How does a binder grip a surface of strands and loops whose side chains are mostly polar or charged, and already well served by water? That is the problem this site on thiamine diphosphokinase from Globicatella poses to a nanobody. All structures and outcomes here are inferred from computational predictions, with nothing measured.

The target: MAKVIICAGGPNPALDHLRIKEEDILIGVDHGAYRLIKAGFTLTHAFGDFDSVSASELVFIEENTQTLHRYPSEKDDTDLQLALLYVLEHYSQYETIAIYGALGGGGRVDHFLANIWLVLEPRFENIVEKLHFIETQHQARFYQPGHHQLLNPSQAKYLSIISLTPVSSWQIKGAKYNLPATDFKTPTALISNEFITNRPTIELSFTKGMISVLWVQDDH

The starting nanobody: QVQLQESGGGLVQPGGSLRLSCAASGFDVDDYFMSWVRQAPGEGREWVSYISEIGPYTYYADSVKGRFTIARDNVKNTLYLLMDSLKSDDTAVYYCARPLTPNSSSGSDDDAWVWGQGTQVTVSS

Backbone model:
């Protein structure tokens, strides 16, 4: 099954352990395209206006990308949104969309917020649970109503469970801090939970709303 | 077709060693969080070990730490559990398991994971 992998333009994307298989779709957005190519990858697509890259950098991107999608800087959608819409329209055989360089530290907070709020747009509802935002110090996923078993593959110190909406029947089991089924009438942040010894999963369930989950690394 | 097939179980004396194998088809083992889970007669399931799809992260239950080693061979697309210094308490059916997505699963326990059929390990007293 192919993976979709997107590197957005934010600073310090966590590319050190990135592995690309022949069937995978590798996408660069803005300066993220240059960073991927500098790391030795060939892109399937590149999206952006590229007005912040030098002429030599743009030639470098063009030479190492199968298809370049160039747009004017004045537009309704961000380049990440355009990349995601393209994926929705042109690909159907993927289980994950991994996004690097969109939620990282050292970047602009307004970009961070815009990228988080993207998951609330109805046009992206079919891919919300496929989105994996991956950064050096944290990873983020987003969940629709249901029963979810959360894993700790990165050995994160903390698990923060933060609703983006009001939530009905929010329940957490198998964690350091459990929550019986509870309604929250406003968005609520239940931060710094932890996985416990001898249990590989934390169970998260709710019947209405949208919840973000952040795996947060321990500070070095 | 996503499938997991365990092998390598058997009867061994206390202090002995076994290597369990889990052959995967329909997906790549290095794309998923992979687990070994055991179930002794009349007991619930116990998570024995797992290996993450990201980096070299592994986990071992306290009951097996220092004696068992989880490993993955991406060329053979196979997950392993190397078991040393076996004790009678290790007697169980051992299953390999994959979540429905790389780092989470939705549904009840049985529906939330792809399971193999299991392999019996018996450590005679």
């Amino acid at each position: 099954m192919a993976k979709v992998i997107i590197c957005a333009g934010g600073p310090n994307p966590a590319l050190d352990h990135l592995r690309i298989k022949e069937e995978d779709i590798l996408i660069g957005v803005d300066h993220g395209a240059y960073r991927l190519i500098k790391a030795g990858f060939t892109l399937t697509h590149a999206f952006g206006d590229f007005d912040s890259v030098s002429a030599s950098e743009l030639v470098f991107i063009e030479e190492n990308t199968q298809t370049l999608h160039r747009y004017p800087s004045e537009k309704d959608d961000t380049d990440l949104q355009l990349a995601l819409l393209y994926v929705l329209e042109h690909y159907s055989q993927y289980e994950t969309i991994a996004i690097y360089g969109a939620l990282g530290g050292g970047g602009r907070v307004d970009h961070f917020l815009a990228n988080i709020w993207l998951v609330l747009e109805p046009r992206f509802e079919n891919i919300v649970e496929k989105l994996h935002f991956i950064e050096t110090q944290h990873q983020a996923r987003f969940y629709q109503p249901g029963h979810h078993q959360l894993l700790n593959p990165s050995q994160a110190k903390y698990l923060s469970i933060i609703s983006l909406t009001p939530v009905s029947s929010w329940q957490i089991k198998g964690a350091k801090y459990n929550l019986p089924a509870t309604d929250f009438k406003t968005p609520t942040a239940l931060i710094s939970n932890e996985f416990i010894t001898n249990r590989p999963t934390i169970e998260l369930s709710f019947t209405k709303g949208m919840i973000s989950v952040l795996w947060v690394q321990d500070d070095h | 077709q996503v499938q997991l097939q365990e092998s390598g179980g058997g009867l061994v004396q206390p202090g002995g060693s076994l290597r369990l194998s889990c052959a995967a088809s329909g997906f790549d083992v290095d794309d998923y969080f992979m687990s070994w889970v055991r179930q002794a007669p009349g007991e619930g399931r116990e998570w024995v070990s797992y290996i993450s799809e990201i980096g070299p992260y592994t986990y071992y239950a306290d009951s097996v730490k220092g004696r068992f080693t989880i490993a993955r061979d991406n060329v053979k697309n196979t997950l392993y559990l190397l078991m040393d210094s076996l004790k009678s308490d290790d007697t169980a059916v051992y299953y390999c398991a994959r979540p429905l997505t790389p780092n989470s699963s939705s549904g009840s326990d049985d529906d939330a994971w792809v399971w193999g059929q299991g392999t019996q390990v018996t450590v005679s007293s």

Numbering runs sequentially along each chain, following no antibody scheme.

## A longer acid in CDR1

What does Asp31Glu do for the starting nanobody? It is predicted to be neutral, so Asp31 stays. The edit keeps the charge and adds a carbon, but neither design docks convincingly enough to reveal contacts.

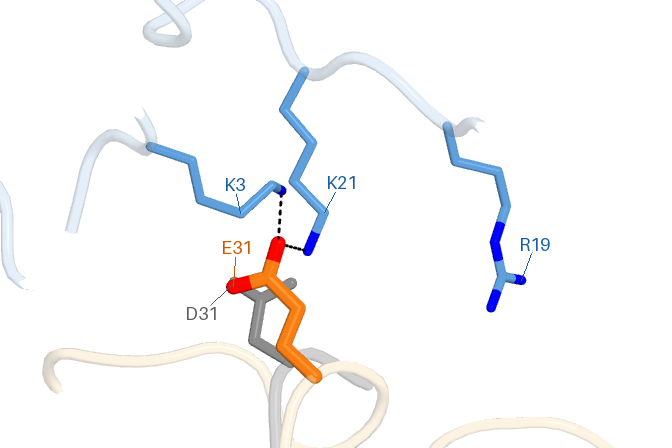
Asp31Glu near target Lys3, Arg19 and Lys21, with the old side chain gray, the new one orange and target residues blue. Each close-up shows one of several predicted models, with close polar atoms joined by dashes; the discussion ignores those that don't recur across predictions.

## A hydroxyl in CDR2

And Ile54Ser, which trades a branched hydrocarbon for a small polar group? It ranks worse, and Ile54 stays. Lost hydrophobic surface could be responsible, though neither pose is reliable enough to tell.

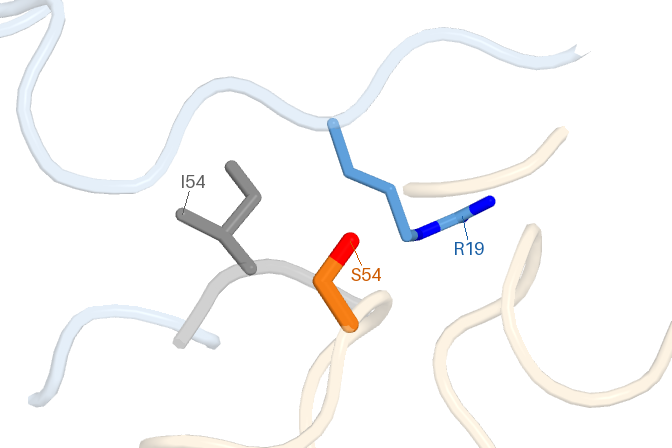
Ile54Ser near target Arg19, with the old binder laid onto the new pose.

## A longer acid in CDR3

Does an extra carbon matter in Asp109Glu? This design ranks better and becomes the best design so far. The nanobody now adopts a credible pose, with Glu109 grazing target Gln149. So light a contact hardly explains the gain.

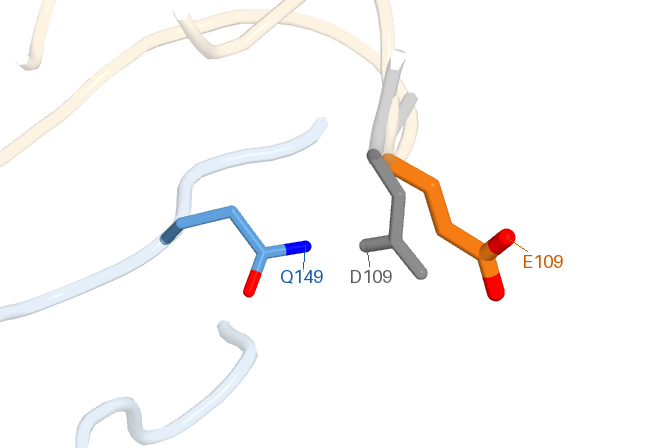
Asp109Glu beside target Gln149.

## Rings out, ring in

What happens when Tyr57Leu in CDR2 joins Glu109His and Trp113Ile in CDR3? Predicted binding is greatly reduced, and all three are dropped. Binder Tyr57 had rested against target Ser154 and Gln155, and Trp113 against target Leu151; now the placement is uncertain. Removing two broad rings may cost packing, but no single edit can be blamed.

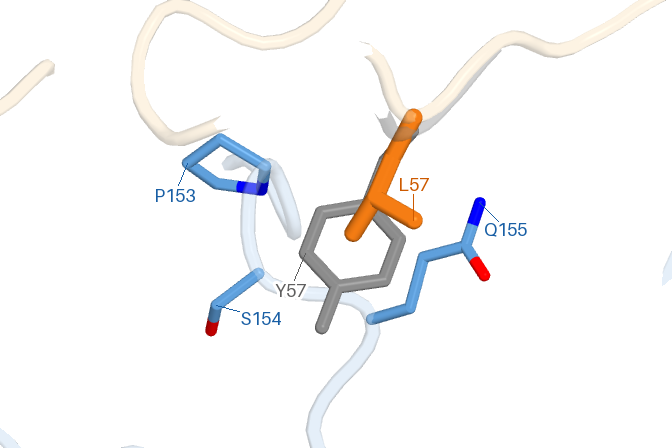
Tyr57Leu near target Pro153, Ser154 and Gln155, with the variant laid onto the earlier pose.

## Bulk at position 26

Does Gly26Tyr in CDR1 make a difference? Predicted binding is unchanged, and glycine remains. Neither residue keeps contact with the target, so the ring presumably has nothing to grip.

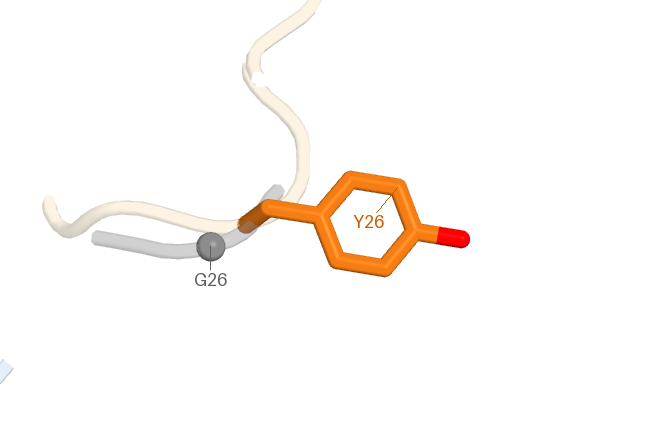
Gly26Tyr, with no target residue close enough to draw.

## A smaller aromatic

How does Trp113Phe in CDR3 fare? It is predicted to bind more tightly and is carried forward. Phenylalanine keeps tryptophan's contact with target Leu151 and adds target Thr201. Elsewhere, binder Asn103 gains a hydrogen bond to the target's Glu129 backbone, while binder Ser104, Ser105 and Ser106 lose hydrogen bonds. The smaller ring may let the loop settle differently.

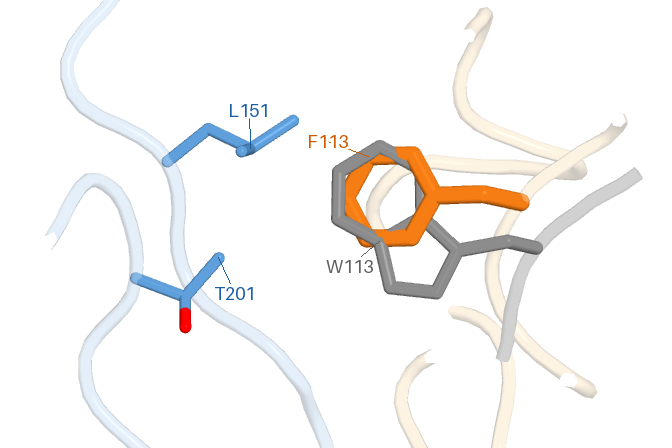
Trp113Phe beside target Leu151 and Thr201.

## Charge at position 28

What follows from Asp28Thr, which removes a CDR1 charge? The edit is predicted to be deleterious and is discarded. Asp28 forms a salt bridge with target Lys21, despite lying near the target's acidic Glu23. Threonine only brushes that lysine, and binder Asp30 loses its bridge to it too. The attraction apparently outweighs the repulsion.

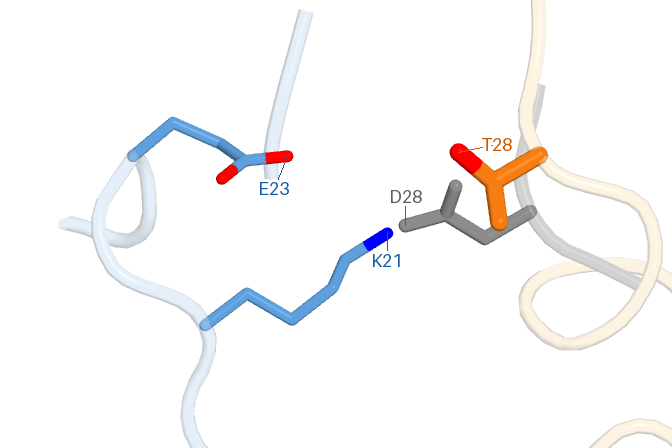
Asp28Thr beside target Lys21 and Glu23.

## Bulk at position 112

What about Ala112Leu in CDR3? It ranks far worse, so alanine stays. Alanine's methyl group sits against target Gln149, whereas the leucine design has no dependable pose. The space is probably too tight for a larger side chain.

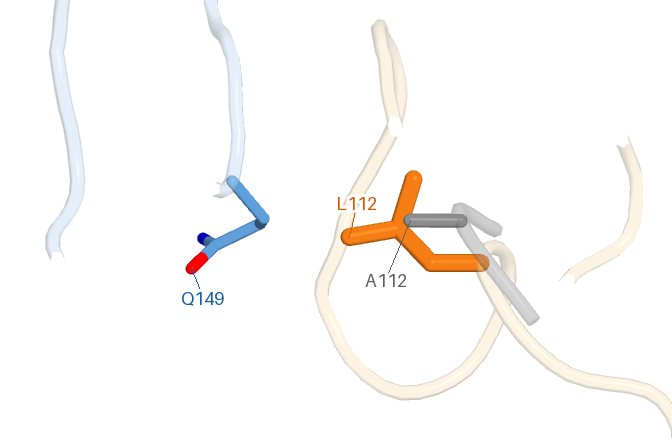
Ala112Leu beside target Gln149.

## The hydroxyl at position 59

Does Tyr59Phe in CDR2 change the ranking? It comes out about level and is not kept. Tyrosine's hydrogen bond to the target's Asn198 backbone gives way to packing against that residue, while CDR3 exchanges some contacts. The hydroxyl appears dispensable.

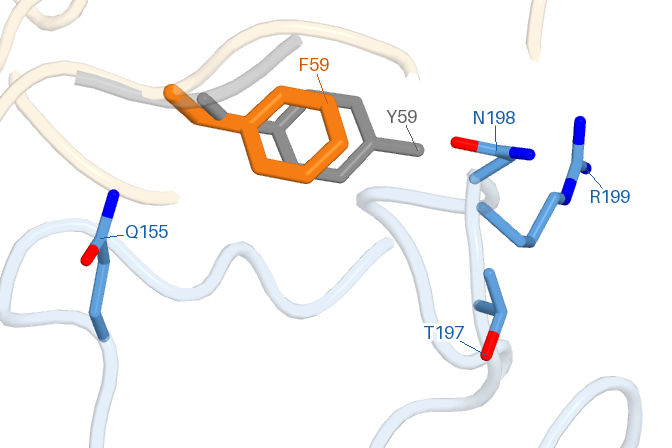
Tyr59Phe near target Gln155, Thr197, Asn198 and Arg199.

## Resizing across two loops

Where do Glu53Asp and Tyr57Trp in CDR2 lead, together with Pro99Leu in CDR3? The design is predicted to bind far more weakly and is set aside. Previously, Glu53 skimmed target Arg19 and Pro153, Tyr57 lay against target Ser154 and Gln155, and Pro99 met target Leu151. No trustworthy pose survives. Crowding or the loss of proline's rigidity could contribute, but the effects cannot be separated.

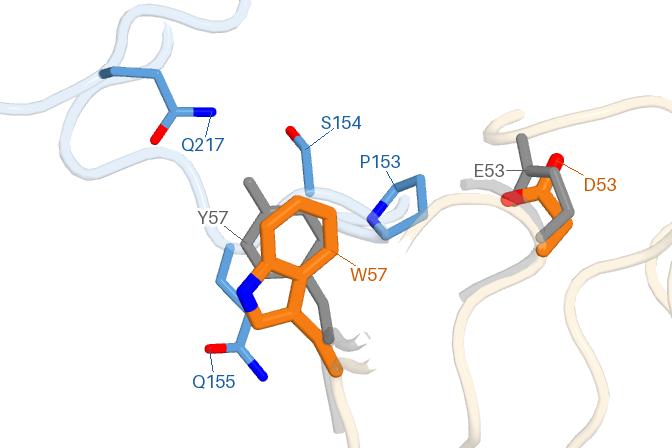
Tyr57Trp and Glu53Asp near target Pro153, Ser154, Gln155 and Gln217.

## A side chain at position 107

How does CDR3 take Gly107Ser? Predicted binding is improved, making this the best design so far. Glycine's backbone had hydrogen-bonded to target His147 and Gln149; serine instead leans on that histidine. Binder Ser104 now pairs backbones with target Gln149, Ser105 bonds to target His148, and Pro102 meets target Glu95. The benefit may come from the whole loop's fit.

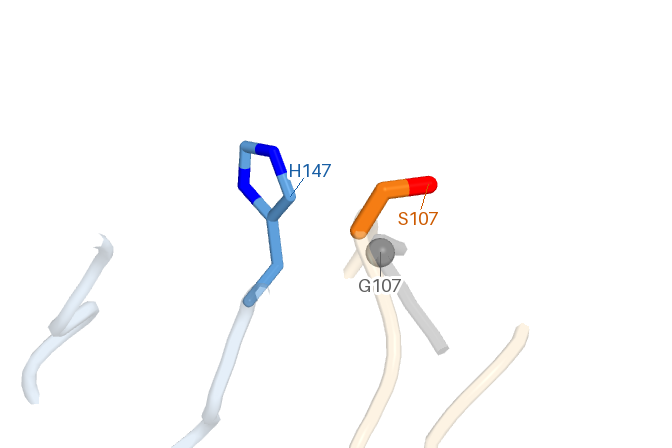
Gly107Ser beside target His147.

## Charge at position 58

Does the positive charge of Thr58Lys in CDR2 matter? It is predicted to be neutral, and threonine remains. Both residues hydrogen-bond to target Gln155 through their backbone, which likely explains the indifference to the side chain.

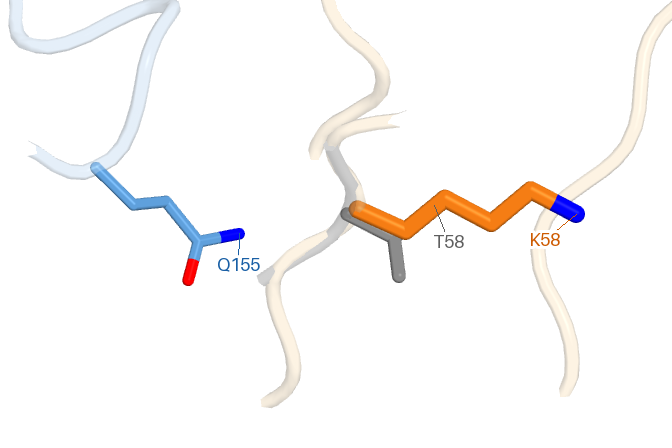
Thr58Lys beside target Gln155.

## An acid at position 59

What if Tyr59Glu replaces that CDR2 ring altogether? The design ranks better, and the edit is kept. Tyrosine's hydrogen bond to target Asn198 disappears, and glutamate merely grazes target Gln155. However, binder framework residues Trp47 and Asp62 now engage Asn198, and binder Tyr50 reaches target Pro200. Removing the ring may let this face approach more closely, although some contacts go, including binder Phe113's with target Thr201.

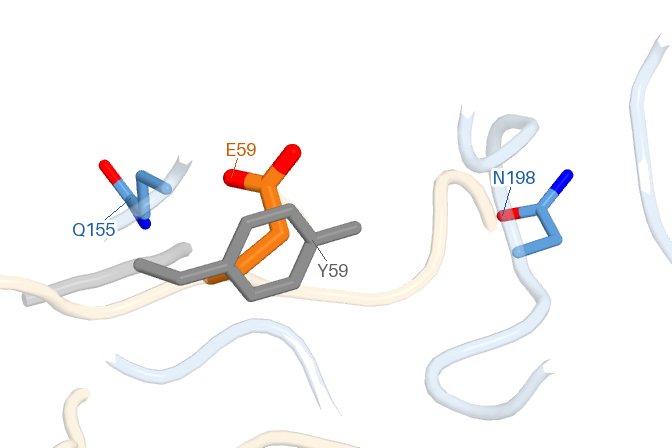
Tyr59Glu near target Gln155 and Asn198.

## Along CDR3

What do Ser104Gly, Ser107Asn and Glu109Tyr do together? They are predicted to be beneficial, and all are carried forward. Gly104 pairs backbones with target Gln149, where serine had only glancing contact in the preceding design. Asn107, like the serine it replaces, brushes target His147.

Where Glu109 scarcely reached target Gln149, Tyr109 lies across target His147, Gln149, Glu203 and Leu204, hydrogen-bonding to the target's Leu204 and Ser205 backbones and Ser205 side chain. Contacts alone cannot assign the credit among these edits.

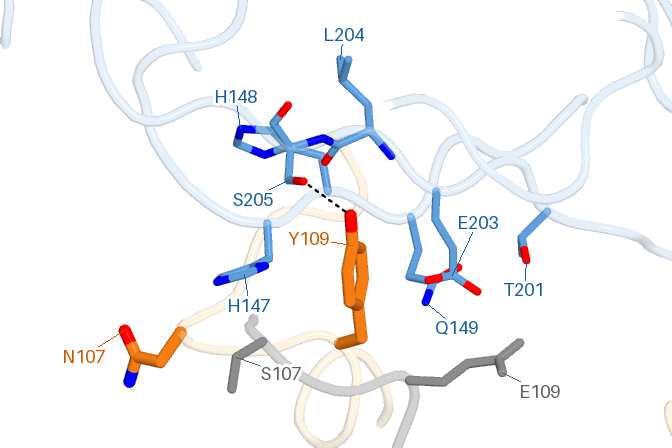
Glu109Tyr and Ser107Asn near target His147, Gln149, Glu203, Leu204 and Ser205.

## An amide at position 109

Then what does Tyr109Gln do? It ranks about the same, and tyrosine stays. Glutamine retains only the packing against target His147, while binder Asp30 picks up contact with target Arg19. Tyrosine's extensive network therefore seems unnecessary for the previous gain, which might reflect removal of the acid or the edits at binder positions 104 and 107.

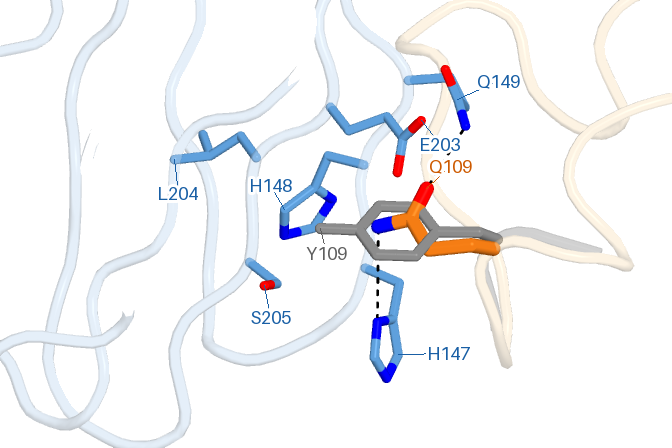
Tyr109Gln near target His147, Gln149, Glu203, Leu204 and Ser205.

## Both ends of CDR3

How do Pro99Arg, Leu100Lys and Phe113Trp fare together? Predicted binding is sharply reduced, and none is kept. Arg99 preserves proline's contact with target Leu151 and adds hydrogen bonds to target Gln149. Lys100 loses leucine's faint contact with target Glu95, and the ring at 113 shifts from target Gln149 to Leu151.

Farther away, binder Asp31 loses its salt bridge to target Lys3, and binder Tyr50 its hydrogen bond to target Gln155. The new local bonds may come at the expense of the wider fit. Tryptophan ranked below phenylalanine earlier, but its share of this loss is unknown.

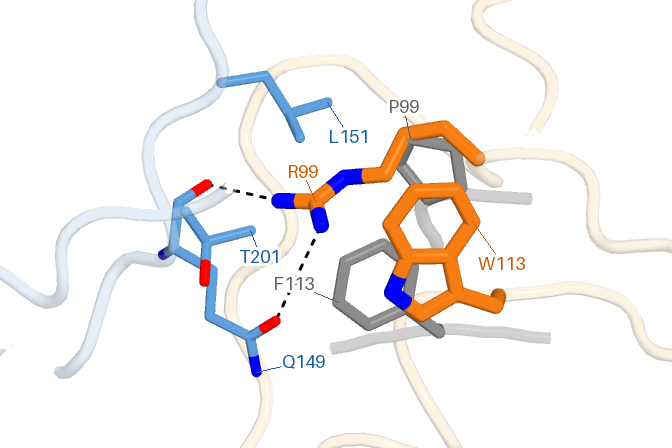
Pro99Arg and Phe113Trp near target Gln149, Leu151 and Thr201.

## What the target wants

The best design overall ranks far better than the start and has a confidently predicted interface. Its net edits are Tyr59Glu, Ser104Gly, Gly107Asn, Asp109Tyr and Trp113Phe.

Its sequence: QVQLQESGGGLVQPGGSLRLSCAASGFDVDDYFMSWVRQAPGEGREWVSYISEIGPYTEYADSVKGRFTIARDNVKNTLYLLMDSLKSDDTAVYYCARPLTPNGSSNSYDDAFVWGQGTQVTVSS

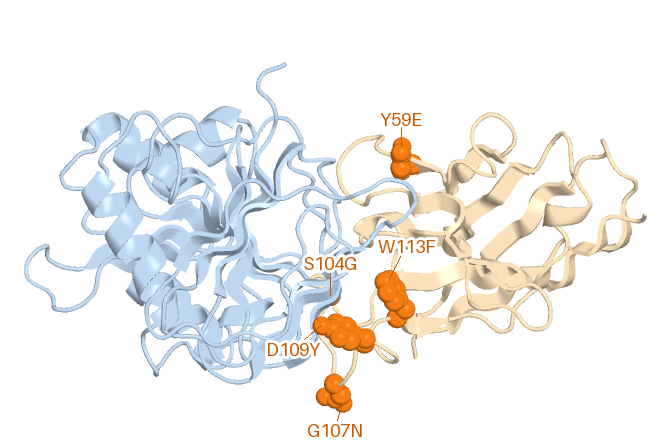
The final complex, with the target pale blue, the binder pale orange and side chains that differ from the start as orange spheres.

The predictions favor acids at binder positions 28, 30 and 31, facing the target's Lys3, Arg19 and Lys21. They favor nonpolar cover for target Leu151 and Pro153, supplied by binder Phe33, Ile54 and Pro99, with Tyr57 alongside. Binder Trp47, Tyr50 and Asp62 hold the target loop around Asn198 and Pro200, with glutamate preferred over tyrosine or phenylalanine at binder position 59.

In CDR3, they favor backbone pairing from Gly104 and Ser106 to the target strand bearing His147 and Gln149, a small alanine at 112 and phenylalanine at 113. At 109, tyrosine and glutamine serve about equally.

The predictions argue against removing the charge at binder position 28, putting serine at 54 or enlarging 112. They also disfavor the combinations that replace Tyr57 or Pro99, although neither position was tested alone.